The target is a DUF6504 domain-containing protein from Candidatus Hakubella thermalkaliphila, possibly just one domain of it. The binding site combines a largely hydrophobic stretch near its N-terminus with neighboring strands and loops that carry several charges.

Target sequence: MGVALDLRRFVMGELIAENIEVTFEQRIGGKLPLAFRWRGEGYEIQKVLEVWEEHGLGKAPLRRPHWWQRRHRVHYIVKLEDGETYEIYWDRGSKKKDWTLLKRI

The starting design is a 69-residue minibinder with two helices: QQSPAELIRLVRENNRRQFREALRRFRRRNPGGGASPEAERRRIAKLRSHLRDYFREFLRALRRALAAQ

Predicted starting complex, target first:
Amino acid sequence: MGVALDLRRFVMGELIAENIEVTFEQRIGGKLPLAFRWRGEGYEIQKVLEVWEEHGLGKAPLRRPHWWQRRHRVHYIVKLEDGETYEIYWDRGSKKKDWTLLKRI
Amino acid sequence: QQSPAELIRLVRENNRRQFREALRRFRRRNPGGGASPEAERRRIAKLRSHLRDYFREFLRALRRALAAQ
Repeated sequence: MGVALDLRRFVMGELIAENIEVTFEQRIGGKLPLAFRWRGEGYEIQKVLEVWEEHGLGKAPLRRPHWWQRRHRVHYIVKLEDGETYEIYWDRGSKKKDWTLLKRI
Repeated sequence: QQSPAELIRLVRENNRRQFREALRRFRRRNPGGGASPEAERRRIAKLRSHLRDYFREFLRALRRALAAQ
């Protein structure tokens, strides 16, 4: 009767949810984040541990939502040179191309 | 292993805790009314939006796990 589900990205970690500036390299298949600035401080990314895409609706949808109403985020788990691990993402559908520091792990 | 109801409860409880802690940290960084009421409302809206998105993604993952049984 039980369900096995990895809850790490849903329940664990410190929620931050703040905008950041990310230095990245454009590659075939996506962006590779190299560094970010948060609250005036710079952070260097040692390596990307995980990458995944998230799809959803960005606002309350109409009965049949158009493709441009859909939200498409690319998430990264990054390990920094200082040893800390964070989740960051950017929203492919946003004209601002903003990145978000989502949580500390 | 936990039941779907227990998993939902855990995620909701964690979301409430994360909201309270994040808002407390925001207020500590802005003591003495440093943050305007508008800035606080924007912060609260952003936190709730992310937690709603997390819960939505959790439910989607839970449904997939149940369908695989």

Each step alters the current lead, the best design so far, and is compared with it. All structures and binding outcomes here are computed, not measured.

## Step 1: position 43

Binder R43, in the second helix, hydrogen-bonds to the backbone of target I16 and A17 and forms a salt bridge with E18. What does R43Y do?

Predicted affinity is far higher, and this becomes the current lead. The tyrosine keeps the I16 bond and packs against A17. Covering this surface with a ring seems worth more than the salt bridge.

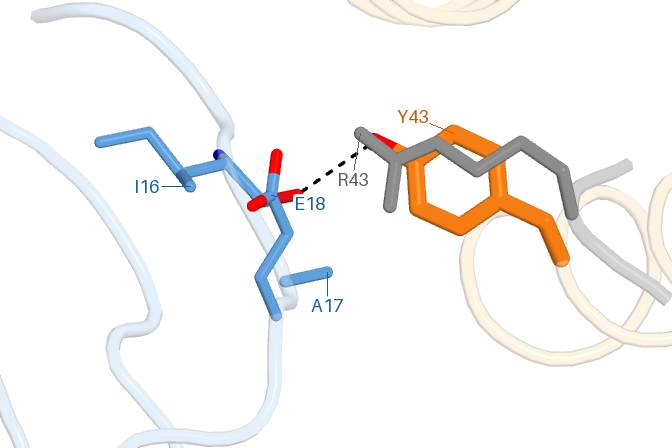
R43Y beside target I16, A17 and E18, with the old side chain gray, the new one orange and target residues blue. Here and below, any dashes link polar atoms that lie close in one sampled model; the description keeps to bonds found in a majority of the models.

## Step 2: position 50

Binder H50, in the same helix, rests against target Y89 and L102 and hydrogen-bonds to Y89. How does H50Y fare?

It ranks far worse and is dropped. The tyrosine reaches L102 but loses Y89, perhaps because the larger ring fits poorly.

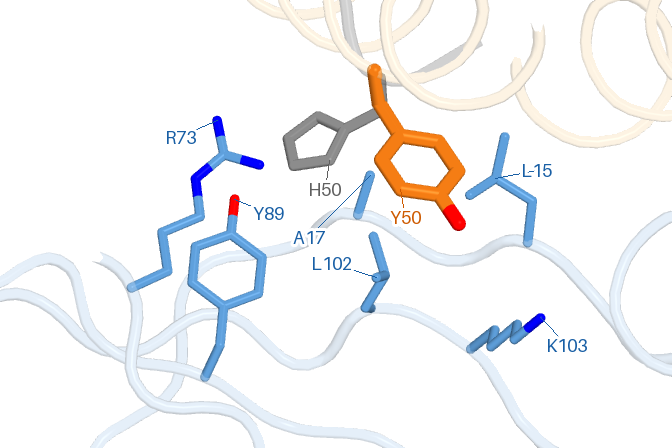
H50Y with target A17, Y89 and L102.

## Step 3: positions 11 and 25

In the binder's first helix, V11 grazes target F10 and V11, while R25 pairs with target E14 and bonds to the L15 backbone. What follows from V11R with R25E?

The pair is predicted to destabilize the complex and is discarded. The binder shifts, losing N-terminal contacts with target V3. Its R11 bonds to the target backbone, but its E25 lands near target E18. Repulsion may contribute, though neither change is tested alone.

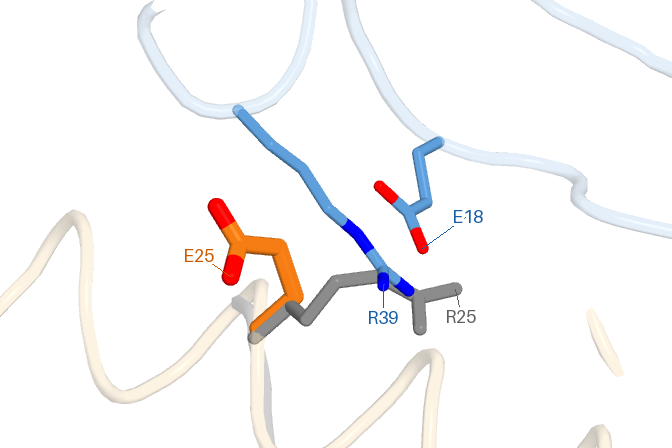
R25E near target E18 and R39, with the old binder laid onto the new pose.

## Step 4: positions 18 and 69

Binder Q18, in the first helix, packs against target L15 and bonds to the G13 and L15 backbone. Q69, at the tail, brushes the target's N-terminus. What about Q18I with Q69V?

The ranking hardly moves, so the lead stays. Isoleucine only skims L15, and valine finds no stable partner. The binder shifts and its R25 trades target E14 for E18, so new contacts may offset the losses.

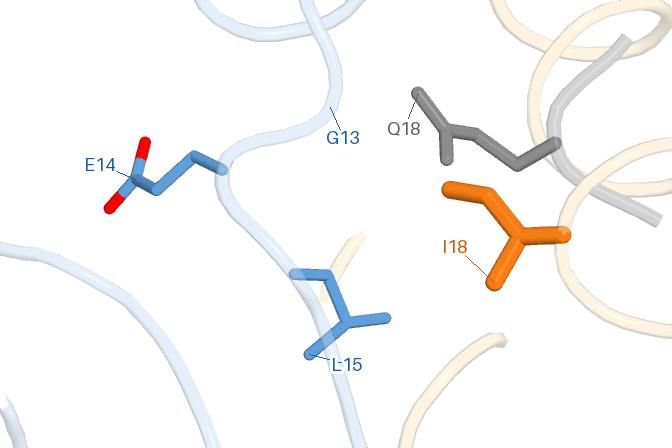
Q18I with target G13, E14 and L15.

## Step 5: position 57

Binder E57, in the second helix, forms a salt bridge with target R9 and lies against F10. Does E57D matter?

Predicted affinity is about the same, and the change is not kept. The shorter acid loses R9, while binder R56 gains a salt bridge with target E54, possibly compensating.

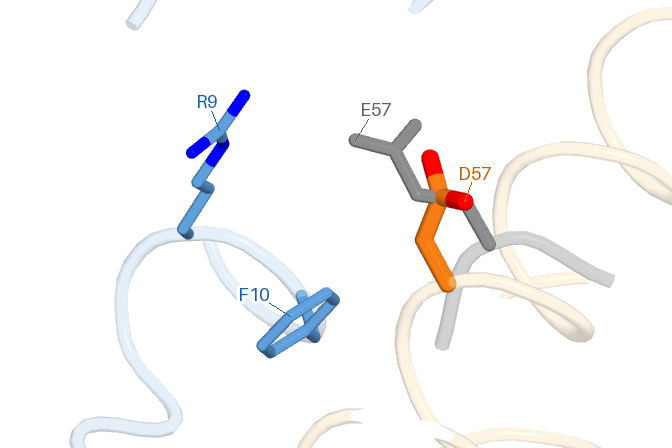
E57D with target R9 and F10.

## Step 6: position 50

Binder H50 still touches target Y89 and L102, hydrogen-bonding to Y89. How does H50R compare?

This is a poorer predicted binder and is set aside. Arginine keeps the packing but loses the bond, and its charge near target R73 is probably unfavorable.

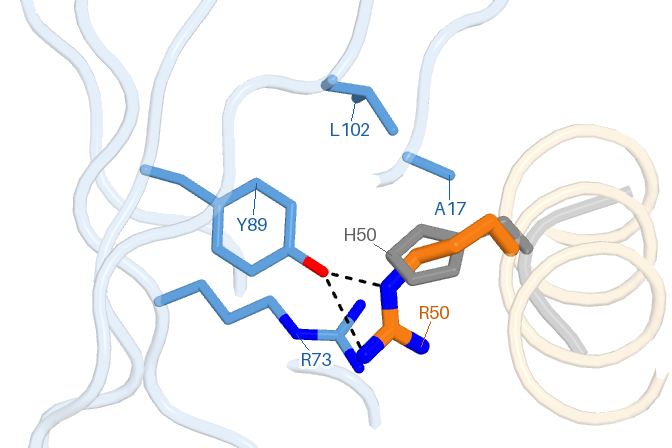
H50R with target R73, Y89 and L102.

## Step 7: positions 43 and 58

Binder Y43 engages target I16 and A17, and F58, in the second helix, nestles against target L5, L7 and F10. What happens with Y43K and F58L?

The design ranks far worse and is rejected. It has no reliably predicted placement, so no contacts can be read. Removing both rings plausibly costs packing, but their shares cannot be separated.

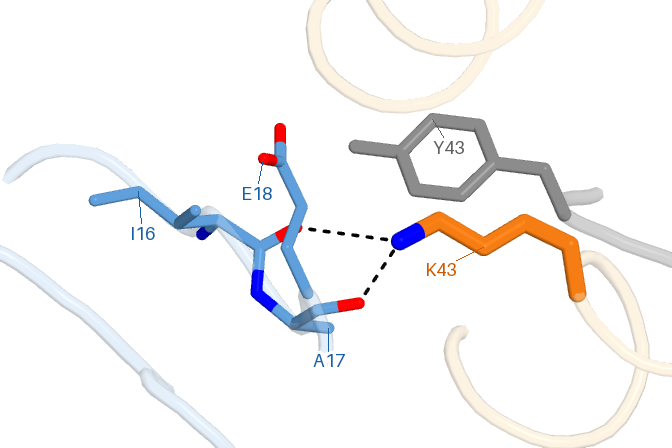
Y43K with target I16, A17 and E18.

## Step 8: positions 7 and 50

Binder L7, in the first helix, touches target L7, and binder H50 meets target Y89 and L102. What do L7M and H50V do together?

They are predicted to stabilize the complex, giving a new current lead. Methionine reaches target V3, L5 and L7, valine packs against L102, and binder Y54 gains contacts. A compact side chain may suit position 50, although this step cannot divide the credit.

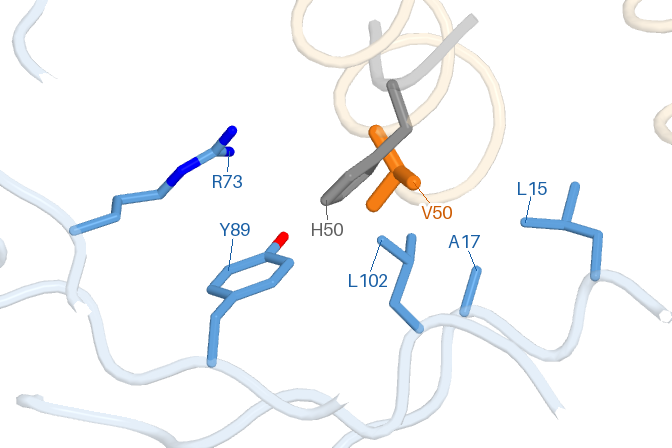
H50V with target A17, Y89 and L102.

## Step 9: position 18

Binder Q18 still bonds to the backbone of target G13 and L15. What does Q18I do alone in this lead?

Predicted affinity is far lower, with no trustworthy binding arrangement, and the lead keeps glutamine. Isoleucine's side chain cannot hydrogen-bond, a likely cost. Step 4 tolerated it, but with different residues elsewhere and a shifted binder.

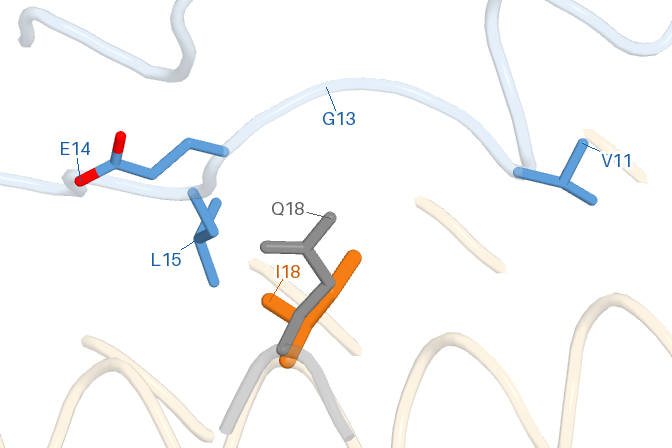
Q18I with target V11, G13, E14 and L15.

## Step 10: position 47

Binder L47, in the second helix, sits against target L15. What is the effect of L47S?

The result is a much poorer predicted binder and is not kept. Serine makes only glancing contact with L15 and A17, probably leaving this hydrophobic spot poorly covered.

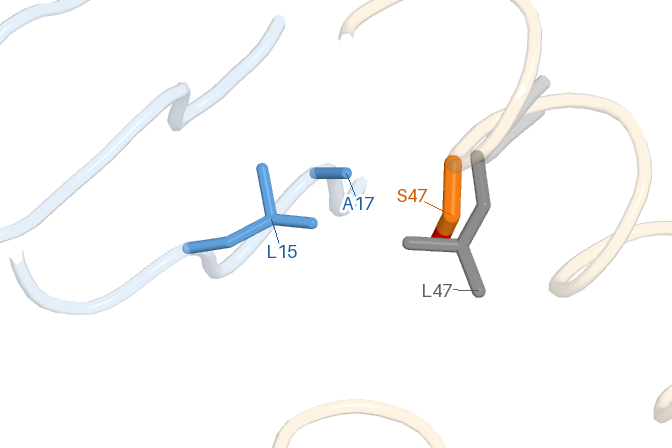
L47S with target L15 and A17.

## Step 11: position 62

Binder L62, late in the second helix, leans on target L5. How does L62I fare?

It ranks about level, so leucine stays. Isoleucine makes lighter contact with L5, suggesting that a close fit here is not critical.

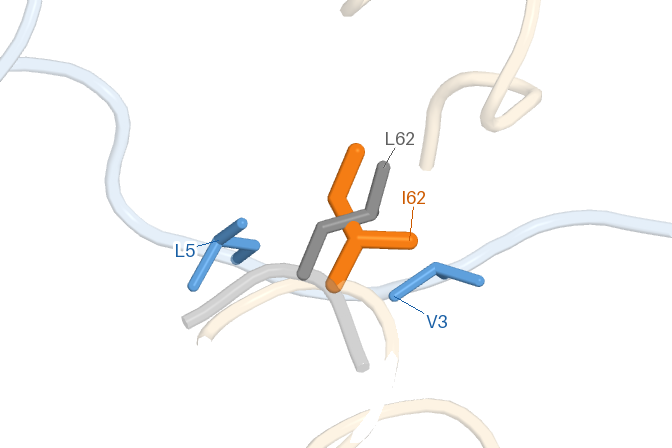
L62I with target V3 and L5.

## Step 12: position 29

Binder R29, in the first helix, pairs with target E18 but also lies against positively charged R39. What does R29E bring?

The reversal is predicted to destabilize the complex and is dropped. Glutamate forms a salt bridge with R39 and gives up E18, which may be the more valuable partner.

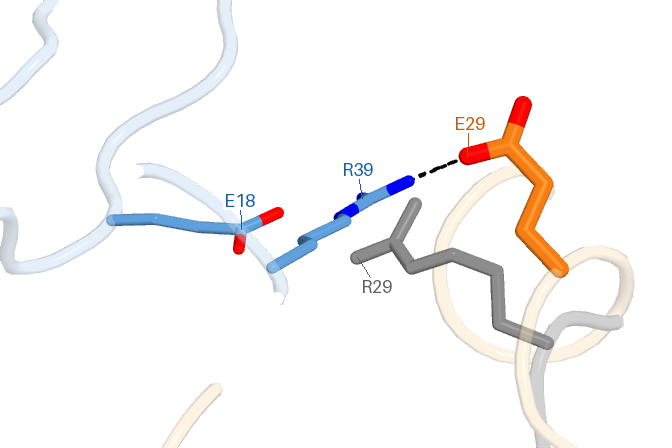
R29E with target E18 and R39.

## Step 13: position 1

Binder Q1, at the N-terminal tip, lies along target G2, V3 and A4. Does Q1Y make a difference?

Predicted affinity is essentially unchanged, and the lead stands. Tyrosine touches only G2, so this probably flexible end seems to contribute little.

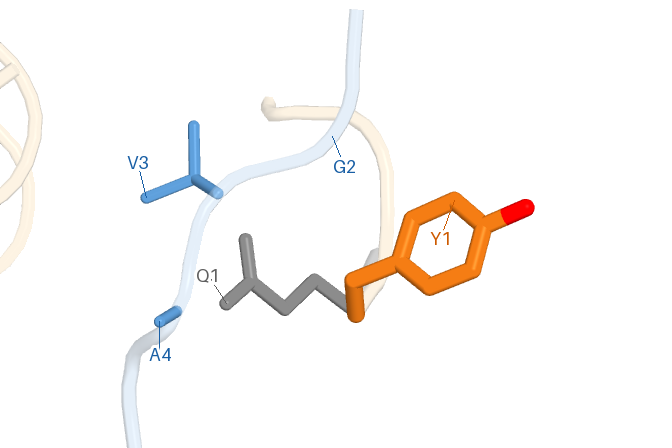
Q1Y with target G2, V3 and A4.

## Step 14: position 54

Binder Y54, in the second helix, packs against target F10 and hydrogen-bonds to K103 and the R9 backbone. How does Y54S turn out?

It is a better predicted binder and becomes the current lead. Serine loses both bonds and scarcely reaches F10, so the contacts do not explain the gain.

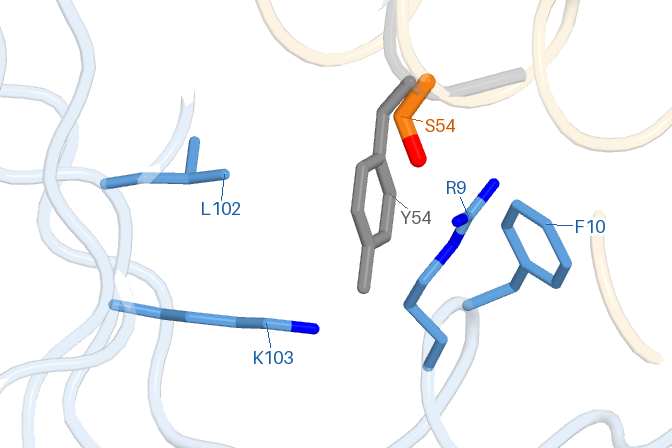
Y54S with target R9, F10 and K103.

## Step 15: positions 2 and 18

Binder Q2 bonds backbone to backbone with target V3, and binder Q18 bonds to target G13 and L15. What comes of Q2L with Q18E?

The pair ranks about the same and is not adopted. Leucine preserves the V3 bond, which needs no particular side chain. Glutamate packs against target M12 and L15 and retains a bond to the L15 backbone, which may be why it is tolerated.

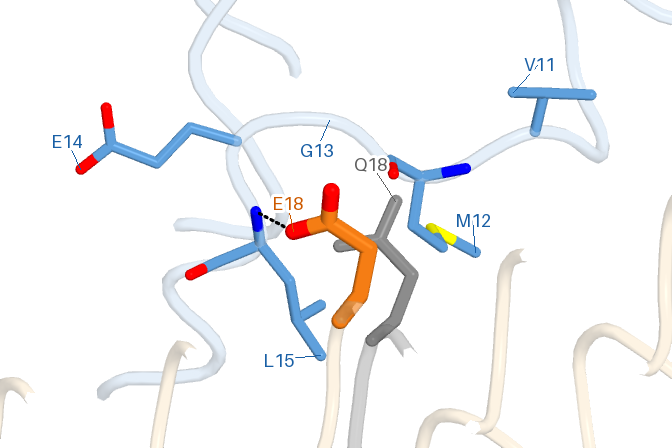
Q18E with target M12, G13 and L15.

## Step 16: position 14

Binder N14, in the first helix, touches target V11 and bonds to its backbone. What does N14W do?

Predicted affinity holds steady, and asparagine remains. Tryptophan keeps the bond and spreads across target F10, V11 and M12, but binder Q18 loses its bond to G13. The effects may cancel.

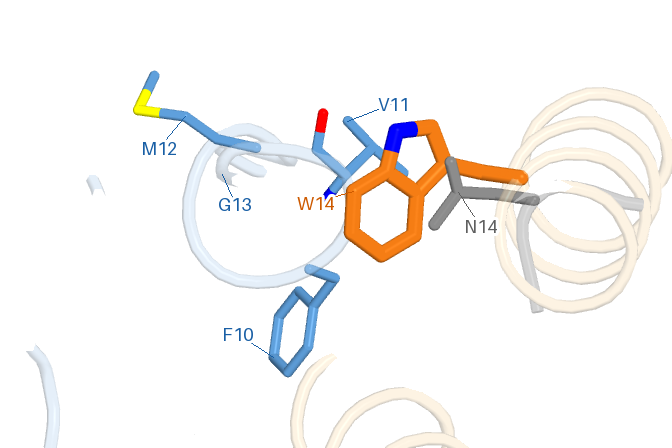
N14W with target F10, V11, M12 and G13.

## Step 17: position 7

Binder M7 contacts target V3, L5 and L7. What happens when M7L restores the original residue?

The ranking is about the same, and methionine stays. Leucine touches only target L7, so the wider reach appears dispensable. This points to H50V as the likelier source of the gain in step 8.

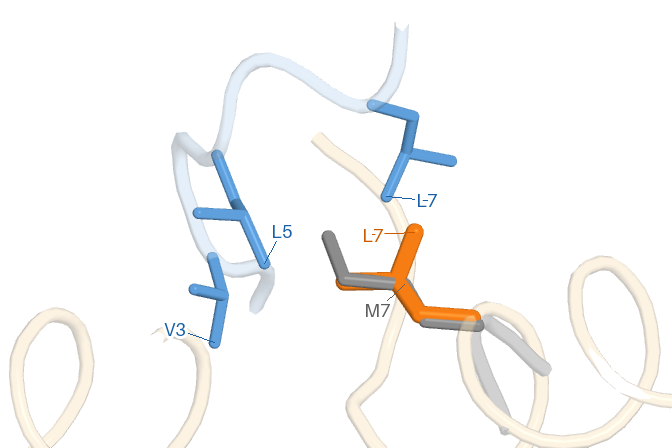
M7L with target V3, L5 and L7.

## Step 18: position 57

In this lead, binder E57 lies against target E54, acid beside acid. How does E57Q compare?

It is neither a better nor a poorer predicted binder, and is not kept. Glutamine removes the like-charge pairing and packs against target E54 and L57, suggesting that the repulsion costs little.

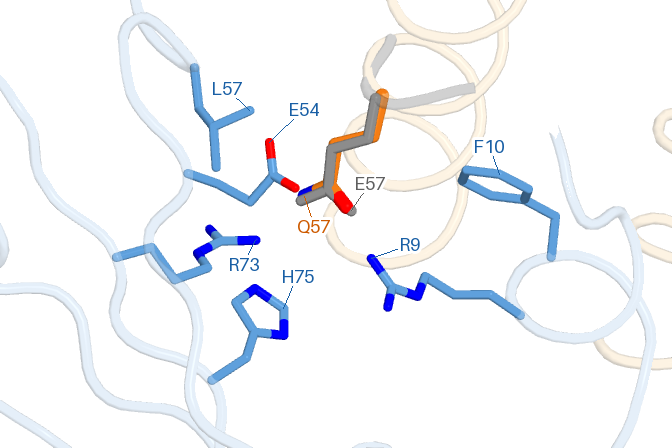
E57Q with target E54 and L57.

## What this target wants

The best design carries R43Y, L7M, H50V and Y54S. It ranks far better than the start, and its interface is predicted with confidence.

Its sequence: QQSPAEMIRLVRENNRRQFREALRRFRRRNPGGGASPEAERRYIAKLRSVLRDSFREFLRALRRALAAQ

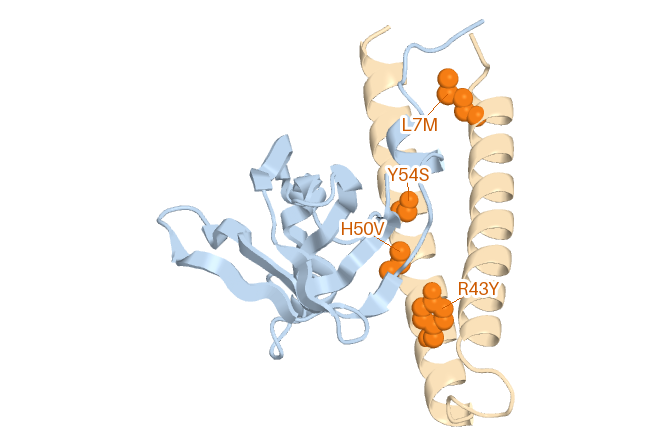
The whole final complex, target pale blue and binder pale orange, with side chains that differ from the start as orange spheres.

The predictions favor a binder that covers target L15 to A17, with hydrophobic leucine at 47, tyrosine at 43, and a polar side chain at 18 that bonds to the L15 backbone. They prefer compact valine at 50, against target L102, and serine over tyrosine at 54. Arginine at 29 suits target E18. Binder R25 by target E14 and F58 against target L5, L7 and F10 seem worth keeping, though neither is changed alone.

Binder positions 1, 2, 7, 14, 57 and 62 tolerate the alternatives tried. The predictions argue against tyrosine or arginine at 50, serine at 47, glutamate at 29, and isoleucine alone at 18.